The target is the curli assembly protein CsgC from Sphingomonadaceae, possibly a single domain of it.

Target sequence: MGAMRWMILPLAILSGATPMHAKPKPARPVEAVLTPQGDMDVLTVRGLSPVAVTGSYALRVISGAHAGNQAVQRGRVHLAANQPATFVTLRLTQFQSAELTVQIDGQPGYDQRVTPAR

Starting nanobody, numbered sequentially along the chain: EVQLVESGGGLVQAGDSLRLSCTASGRTISGFSVAWFRQAPGKEREFVSVIFRSNGDTDYADSVRGRFSISADSAKNTVYLQMNSLKPEDTAVYYCAVTPFDIIEGASNPNLYSHWGQGTQVTVSS

The two are predicted to dock like this:
Amino acid sequence: MGAMRWMILPLAILSGATPMHAKPKPARPVEAVLTPQGDMDVLTVRGLSPVAVTGSYALRVISGAHAGNQAVQRGRVHLAANQPATFVTLRLTQFQSAELTVQIDGQPGYDQRVTPAR
Amino acid sequence: EVQLVESGGGLVQAGDSLRLSCTASGRTISGFSVAWFRQAPGKEREFVSVIFRSNGDTDYADSVRGRFSISADSAKNTVYLQMNSLKPEDTAVYYCAVTPFDIIEGASNPNLYSHWGQGTQVTVSS
């Protein structure tokens, strides 16, 4: 584990201390980020992982005033260790919500829902 | 539901101009951002140009910037690619593709486009 500098100093002292065990963090290397821009929204799907990963994502976007103004954007995930990537950046009018679904190879999938702060 | 047909390809000589058309049916083309891609024999499909639905802004691959121009005619439900100063390396099948989004980053990724035409051949001889 490379994060030891954030944990207990090597004051090895002490036999009474509970051992620090570094658990694997739940990996969510791909996320959607929403940035308001006036009456429009900018939605970015980006990735960063401490280890190389592959997988896929699907982004379902609902915009506009009418039902049926939805579309799905799909992409492949290929992240090198510690190299940030942007997979897509969308400019959306009348944004209502989005759901990002991510599948990283060898891991359980996860979802992220994004709504405007208005 | 939206169907796209490219036309205007042909055989031309280096230095010539050619205008491609992408005509939509089933839906109005103004509801989409429209891109042109091209694929040369033995190569992957590559981005050429895009016109964004939100504001009509355009973007181009570096290899065609200054020579190609993308435009739209909503009354004819058509997007054009004006290709000037053609070179032999412009030889390819040209495809139009659409997406209901403005893709600010990643527009060069063909997997982000939902509908495609069947393509039109452009051949530029030296």
């Amino acid at each position: 584990m490379g994060a030891m500098r954030w944990m207990i100093l090597p004051l090895a002292i002490l036999s009474g201390a509970t051992p620090m065990h570094a658990k694997p963090k739940p990996a969510r290397p791909v996320e959607a980020v929403l940035t308001p821009q006036g009456d429009m929204d900018v939605l970015t799907v980006r990735g960063l992982s401490p280890v190389a990963v592959t997988g896929s994502y699907a982004l379902r976007v609902i915009s506009g005033a009418h039902a049926g103004n939805q579309a799905v954007q799909r992409g492949r995930v290929h992240l090198a260790a510690n190299q940030p990537a942007t997979f897509v950046t969308l400019r959306l009018t009348q944004f209502q919500s989005a759901e990002l679904t991510v599948q990283i190879d060898g891991q359980p999938g996860y979802d992220q829902r994004v709504t405007p702060a208005r | 539901e939206v169907q796209l047909v490219e036309s205007g390809g042909g055989l031309v000589q280096a230095g010539d101009s050619l205008r491609l058309s992408c005509t939509a049916s089933g839906r109005t083309i103004s509801g989409f951002s429209v891109a042109w891609f091209r694929q040369a024999p033995g190569k992957e499909r590559e981005f050429v140009s895009v016109i964004f639905r939100s504001n009509g802004d355009t973007d181009y691959a570096d290899s065609v910037r200054g020579r190609f121009s993308i435009s739209a005619d909503s009354a004819k439900n058509t997007v054009y690619l004006q290709m000037n100063s053609l070179k032999p390396e412009d030889t390819a099948v040209y495809y139009c593709a659409v997406t209901p989004f403005d893709i600010i980053e990643g527009a060069s990724n063909p997997n982000l486009y939902s509908h495609w035409g069947q393509g039109t051949q452009v051949t530029v001889s030296s």

All structures and outcomes here come from a structural model, and are plausible predictions that no experiment has checked.

## Step 1: Position 100

What does Pro100Tyr, in the binder's CDR3 loop, do to the starting design?

Result: The mutation is predicted to be harmful. It replaces a rigid proline with a large aromatic residue, but the model places neither version reliably on the target, so contacts cannot explain the loss. The starting design remains the running best.

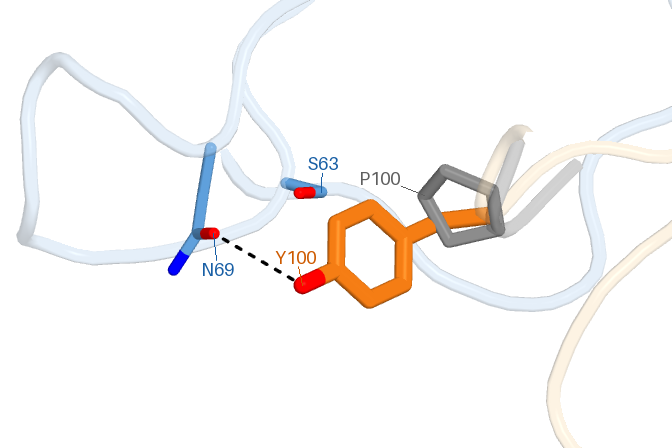
Pro100Tyr near target Ser63 and Asn69, with the old binder overlaid on the new pose; in close-ups the old side chain is gray, the new one orange and the target's residues blue. The close-ups each come from a single predicted structure, whose polar contacts are dashed; a bond that most other predictions lack is treated as absent in the text.

## Step 2: Position 102

How does the binder respond to Asp102Gln, also in CDR3?

Result: The variant is expected to be a weaker binder and is dropped. Glutamine removes a negative charge and lengthens the side chain. With the pose still uncertain, neither change can be tied to a target residue.

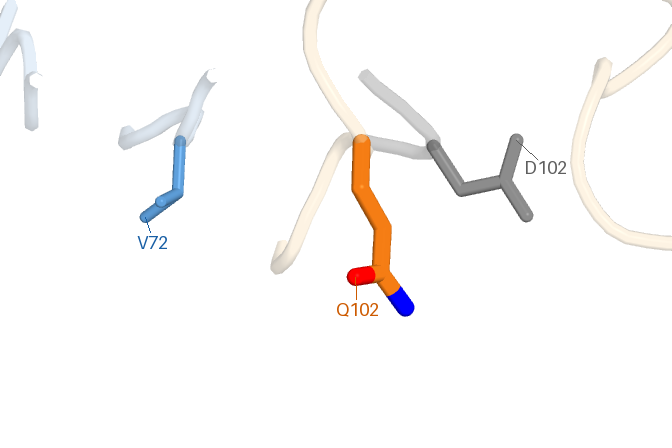
Asp102Gln near target Val72, with the old binder overlaid on the new pose.

## Step 3: Positions 101 and 103

What happens when Phe101Gly/Ile103Phe moves an aromatic ring along CDR3?

Result: The modelled interaction gets weaker, and the pair is discarded. Glycine also makes the backbone more flexible, but there is no dependable pose to show which mutation matters.

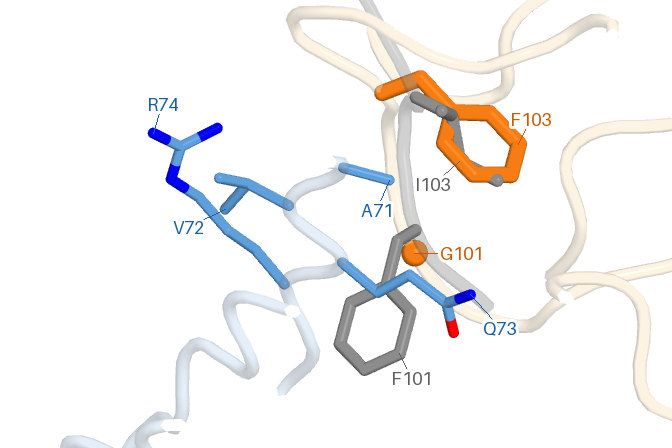
Phe101Gly/Ile103Phe near target Ala71, Val72, Gln73 and Arg74, with the old binder overlaid on the new pose.

## Step 4: Positions 102, 111 and 112

How does CDR3 take the combination Asp102Gln/Asn111Phe/Leu112Met?

Result: Together they are predicted to be damaging and are left behind. The loop loses a charge and gains hydrophobic bulk, and its position on the target stays unresolved.

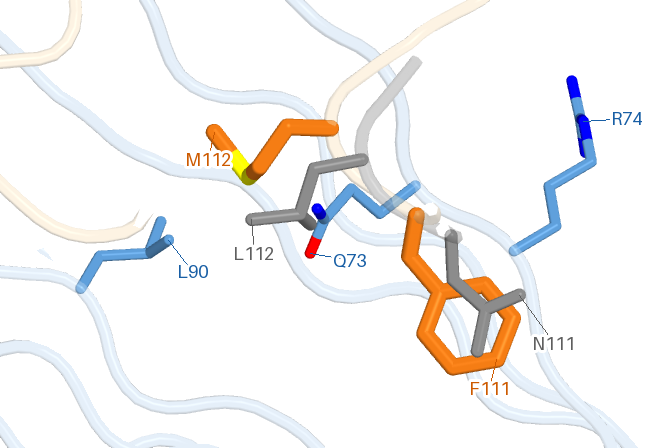
Asn111Phe/Leu112Met near target Gln73, Arg74 and Leu90, with the old binder overlaid on the new pose.

## Step 5: Position 55

What comes of Asn55Ser in the binder's CDR2 loop?

Result: This mutation is predicted to be harmful, so Asn55 stays. Serine is shorter but still polar, and no reliable contacts are available to explain the difference.

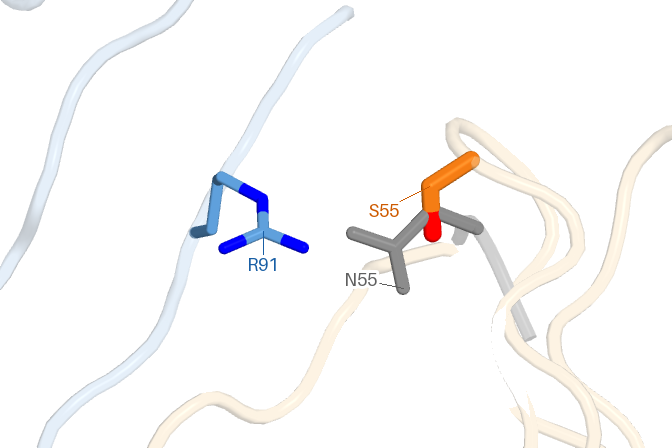
Asn55Ser, shown with target Arg91.

## Step 6: Position 105

What is the effect of removing a CDR3 charge with Glu105Asn?

Result: The mutation is predicted to be tolerated, with the modelled interaction about unchanged. The binder still has no settled pose, and the starting design continues as the running best.

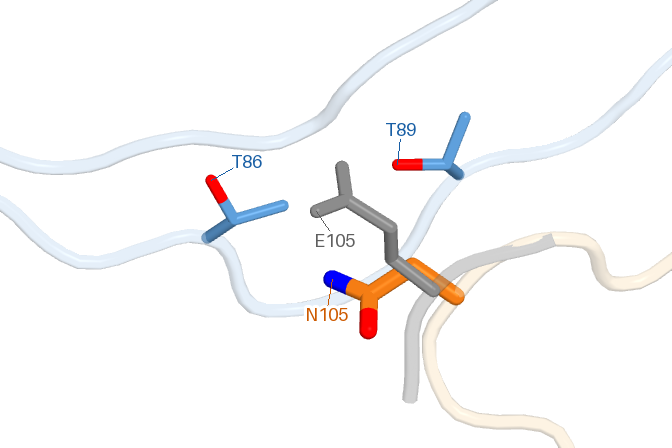
Glu105Asn, shown with target Thr86 and Thr89.

## Step 7: Position 104

How does Ile104Thr, in CDR3, compare with the running best?

Result: It is expected to be a weaker binder, and Ile104 is retained. Threonine keeps the branched shape but is smaller and more polar. Lost hydrophobic surface may matter, though neither pose is certain enough to tell.

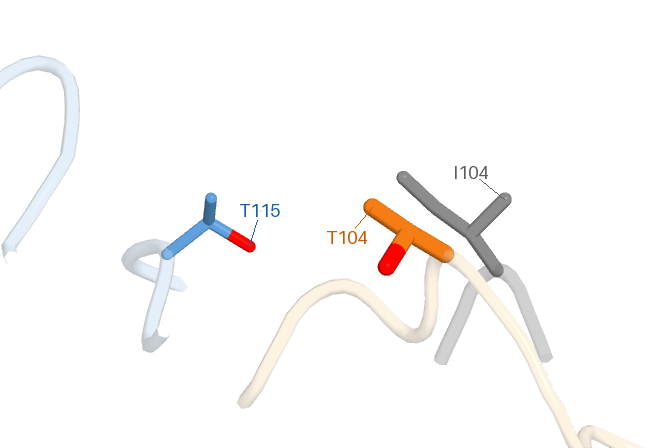
Ile104Thr near target Thr115, with the old binder overlaid on the new pose.

## Step 8: Positions 102, 111 and 112

What does the CDR3 combination Asp102Glu/Asn111Asp/Leu112Ser do?

Result: The modelled interaction gets stronger, and this variant becomes the running best. For the first time, the binder takes a well-defined pose. Its Glu102 lies against target Arg91, forming both a salt bridge and a hydrogen bond between the backbones. Binder Asp111 rests against target Arg74, while Ser112 only grazes target Gln73 and Val88.

Acidic residues plausibly suit these arginine-bearing strands, and glutamate reaches farther than aspartate. Step 4 changed the same positions without offering any negative charge. Since these mutations arrive together, however, none can take the credit alone.

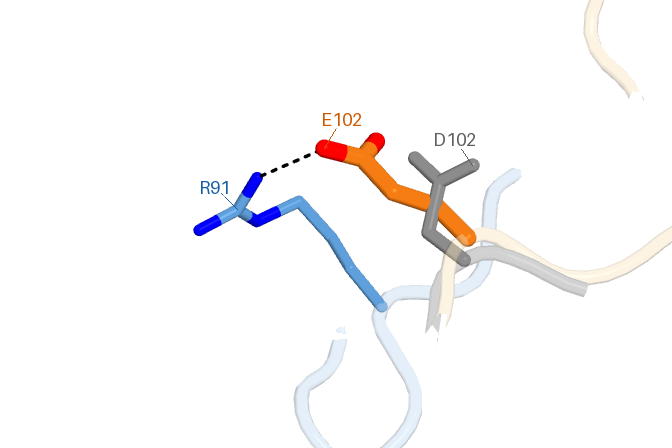
Asp102Glu, shown with target Arg91.

## Step 9: Position 101

What follows when Phe101Leu replaces a CDR3 ring with a branched chain?

Result: The mutation is predicted to be advantageous and is carried forward. Binder Phe101 sat against target Val61, Ala71, Leu90 and Leu92. Leucine keeps these contacts except for Leu92, and binder Ile104 now reaches target Leu90. The smaller side chain may fit this hydrophobic patch more comfortably and let the loop settle against it.

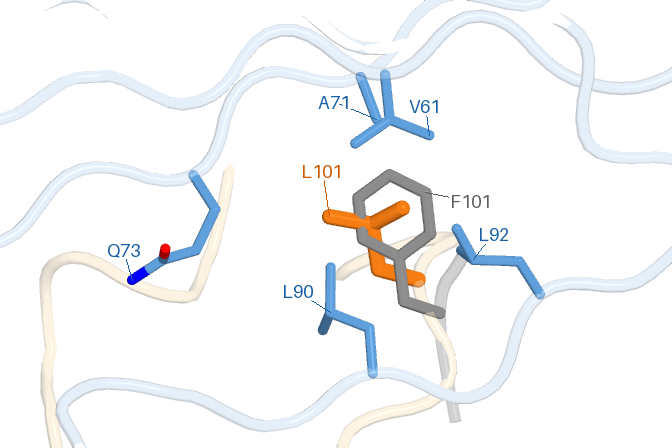
Phe101Leu, shown with target Val61, Ala71, Gln73, Leu90 and Leu92.

## Step 10: Position 104

How does the binder fare with Ile104Tyr in CDR3?

Result: The variant is expected to be a much weaker binder and is discarded. Binder Ile104 nestles against target Val42, Thr89, Leu90 and Arg91, and its backbone hydrogen-bonds to that of Thr89. With tyrosine, the model can no longer place the binder reliably.

The ring may be too bulky here. Since the smaller, more polar threonine also lost ground in step 7, the position seems to prefer a medium-sized hydrophobic residue.

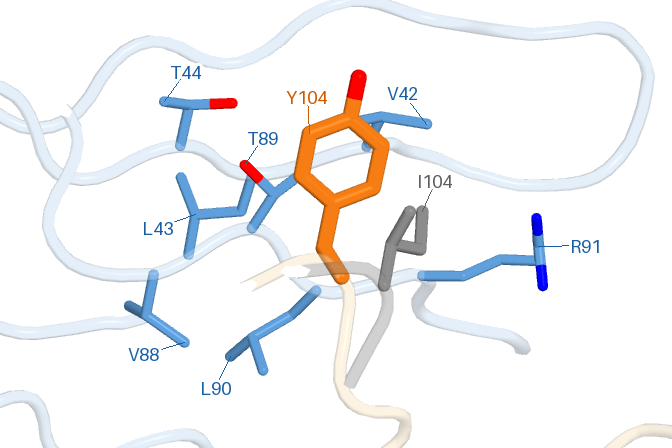
Ile104Tyr near target Val42, Thr89, Leu90 and Arg91, with the variant overlaid on the earlier design's pose.

## Step 11: Position 105

What does Glu105Ile, an exchange of acid for hydrocarbon in CDR3, bring?

Result: It is predicted to be helpful and joins the running best. Like glutamate, isoleucine lies against target Thr86 and Thr89 and makes a backbone hydrogen bond with Thr89. Elsewhere, binder Leu101 gains contact with target Gln73, and binder Ile104 loses target Leu90.

Isoleucine favors an extended backbone and can pack against threonine methyl groups, which may explain the gain. Removing the charge with asparagine made little difference in step 6, although that design lacked a settled pose.

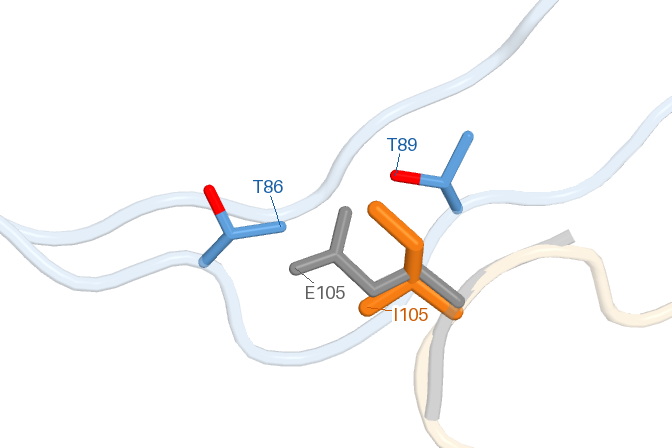
Glu105Ile, shown with target Thr86 and Thr89.

## Step 12: Positions 54 and 112

What happens with Ser54Arg/Ser112Val, which alters both CDR2 and CDR3?

Result: The pair is predicted to be severely damaging, and both serines stay. Binder Ser54 only brushed target Arg91, whereas Arg54 presses against it, bringing positive charges together. Binder Ser112 hydrogen-bonds to target Gln73 in the running best; valine still touches that residue but has no hydroxyl to make the bond. Binder Leu101 also loses contact with Gln73. Charge repulsion, the missing hydrogen bond or both could be responsible.

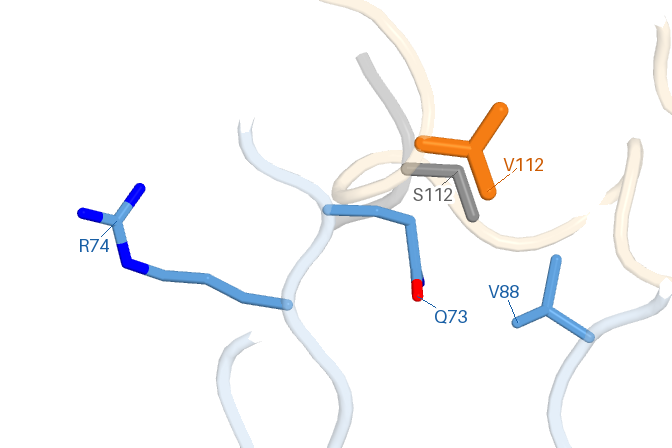
Ser112Val, shown with target Gln73, Arg74 and Val88.

## Step 13: Position 100

What does Pro100Tyr do in CDR3 of the current running best?

Result: The modelled interaction gets much weaker, so the mutation is not kept. Proline and tyrosine both rest against target Ala71, and the contacts do not explain so large a drop. In this sequence, the loop may depend on proline's rigidity.

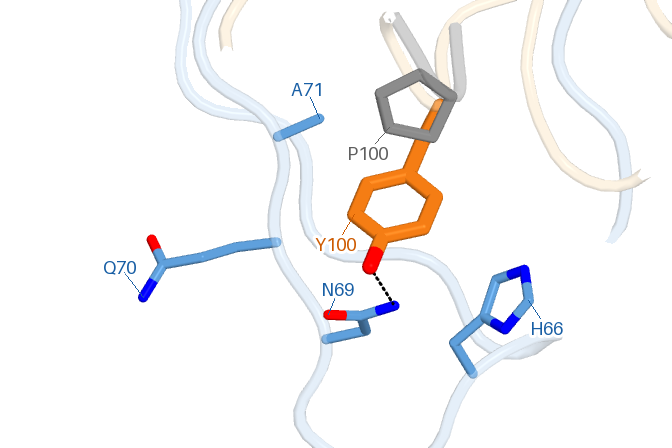
Pro100Tyr, shown with target His66, Asn69, Gln70 and Ala71.

## Step 14: Position 99

How does Thr99Ile, near the start of CDR3, affect the design?

Result: The variant is expected to be a stronger binder and becomes the running best. Binder Thr99 had no lasting contact with the target, while Ile99 reaches target Gln73. Meanwhile, binder Leu101 loses its contact with Gln73, and binder Asp111 loses a backbone hydrogen bond with target Arg74. Given this mixed exchange, the benefit may come from loop shape as much as from the new packing.

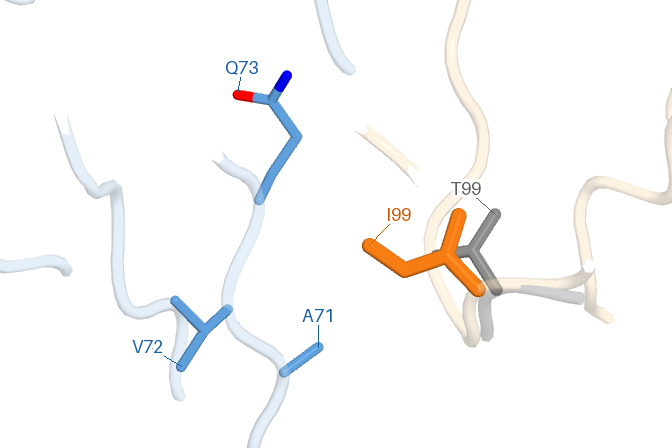
Thr99Ile, shown with target Ala71, Val72 and Gln73.

## Step 15: Positions 52 and 100

What is the outcome of Phe52Arg/Pro100Tyr, spanning CDR2 and CDR3?

Result: The combination is predicted to be advantageous, and both mutations are carried forward. Binder residue 52 has no persistent target contact as either phenylalanine or arginine. Where binder Pro100 lay against target Ala71, Tyr100 makes a hydrogen bond to target Asn69 that involves the backbone. Arg27, in the binder's CDR1, also gains a hydrogen bond to Asn69, while binder Ile99 loses target Gln73.

The bonds to Asn69 may explain the gain. Yet Pro100Tyr alone was predicted to be harmful in steps 1 and 13, so its effect seems to depend on the surrounding sequence. Arg52, the recently added Ile99 or both may help the loop accommodate it.

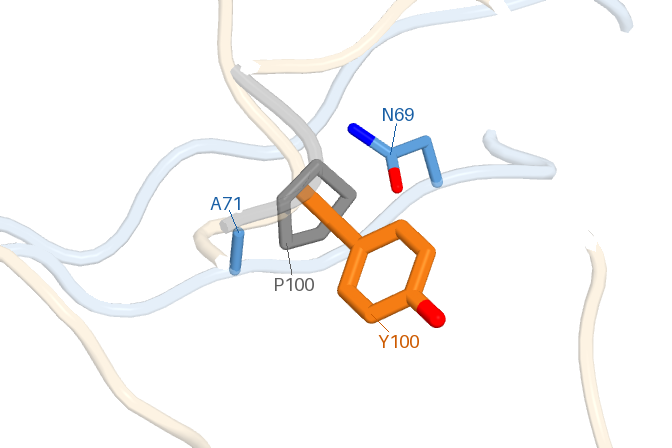
Pro100Tyr, shown with target Asn69 and Ala71.

## Step 16: Position 105

What does Ile105Pro do to CDR3?

Result: The mutation is predicted to be very harmful and is rejected. Binder Ile105 sits against target Thr86 and Thr89 and shares a backbone hydrogen bond with Thr89. With proline, the well-defined pose disappears. Proline has no backbone NH and fits poorly within a strand, so it probably disrupts a pairing that both glutamate and isoleucine support.

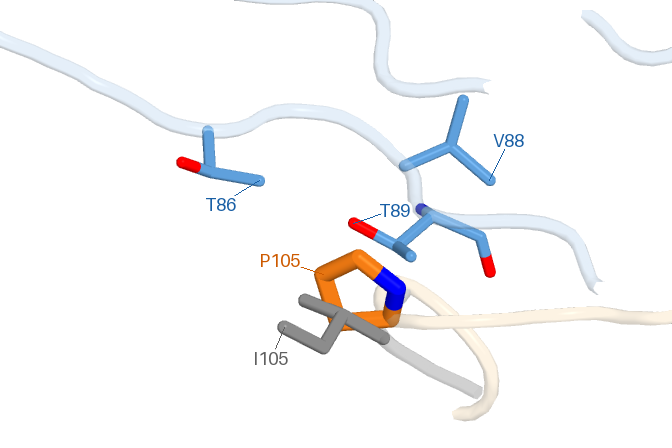
Ile105Pro near target Thr86, Val88 and Thr89, with the variant overlaid on the earlier design's pose.

## What this target wants

The best design overall comes from step 15 and carries Phe52Arg/Thr99Ile/Pro100Tyr/Phe101Leu/Asp102Glu/Glu105Ile/Asn111Asp/Leu112Ser. It has a confidently modelled interface and is expected to be a far stronger binder than the starting design.

Its sequence: EVQLVESGGGLVQAGDSLRLSCTASGRTISGFSVAWFRQAPGKEREFVSVIRRSNGDTDYADSVRGRFSISADSAKNTVYLQMNSLKPEDTAVYYCAVIYLEIIIGASNPDSYSHWGQGTQVTVSS

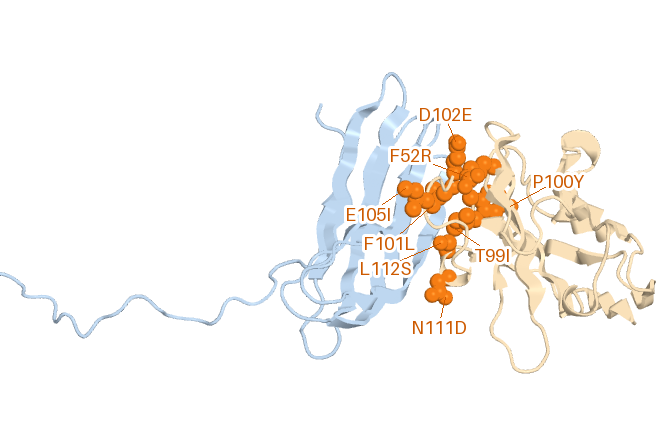
The whole final complex, with the target pale blue, the binder pale orange and the side chains that differ from the start as orange spheres.

The predictions favor a CDR3 that runs alongside the target strand containing Thr89 and Arg91, held by backbone hydrogen bonds from binder residues 102, 104 and 105. Medium-sized hydrophobic side chains suit this stretch. Binder Leu101 covers target Val61, Ala71 and Leu90, and binder Ile103 also meets Leu90. Binder Ile104 lies against target Thr89 and Arg91, and binder Ile105 against target Thr86 and Thr89.

Around that core, the predictions favor acids facing arginines and polar groups facing amides. Binder Glu102 forms a salt bridge with target Arg91, as binder Asp111 does with target Arg76 in this design. Binder Ser112 hydrogen-bonds to target Gln73, and binder Arg27 and Tyr100 to target Asn69.

In the binder, the predictions argue against proline at 105, tyrosine or threonine at 104, and a positive charge near target Arg91 combined with loss of the hydroxyl at 112. They support Tyr100 only in the company of Arg52 and Ile99, so a mutation is best judged within the sequence that will carry it.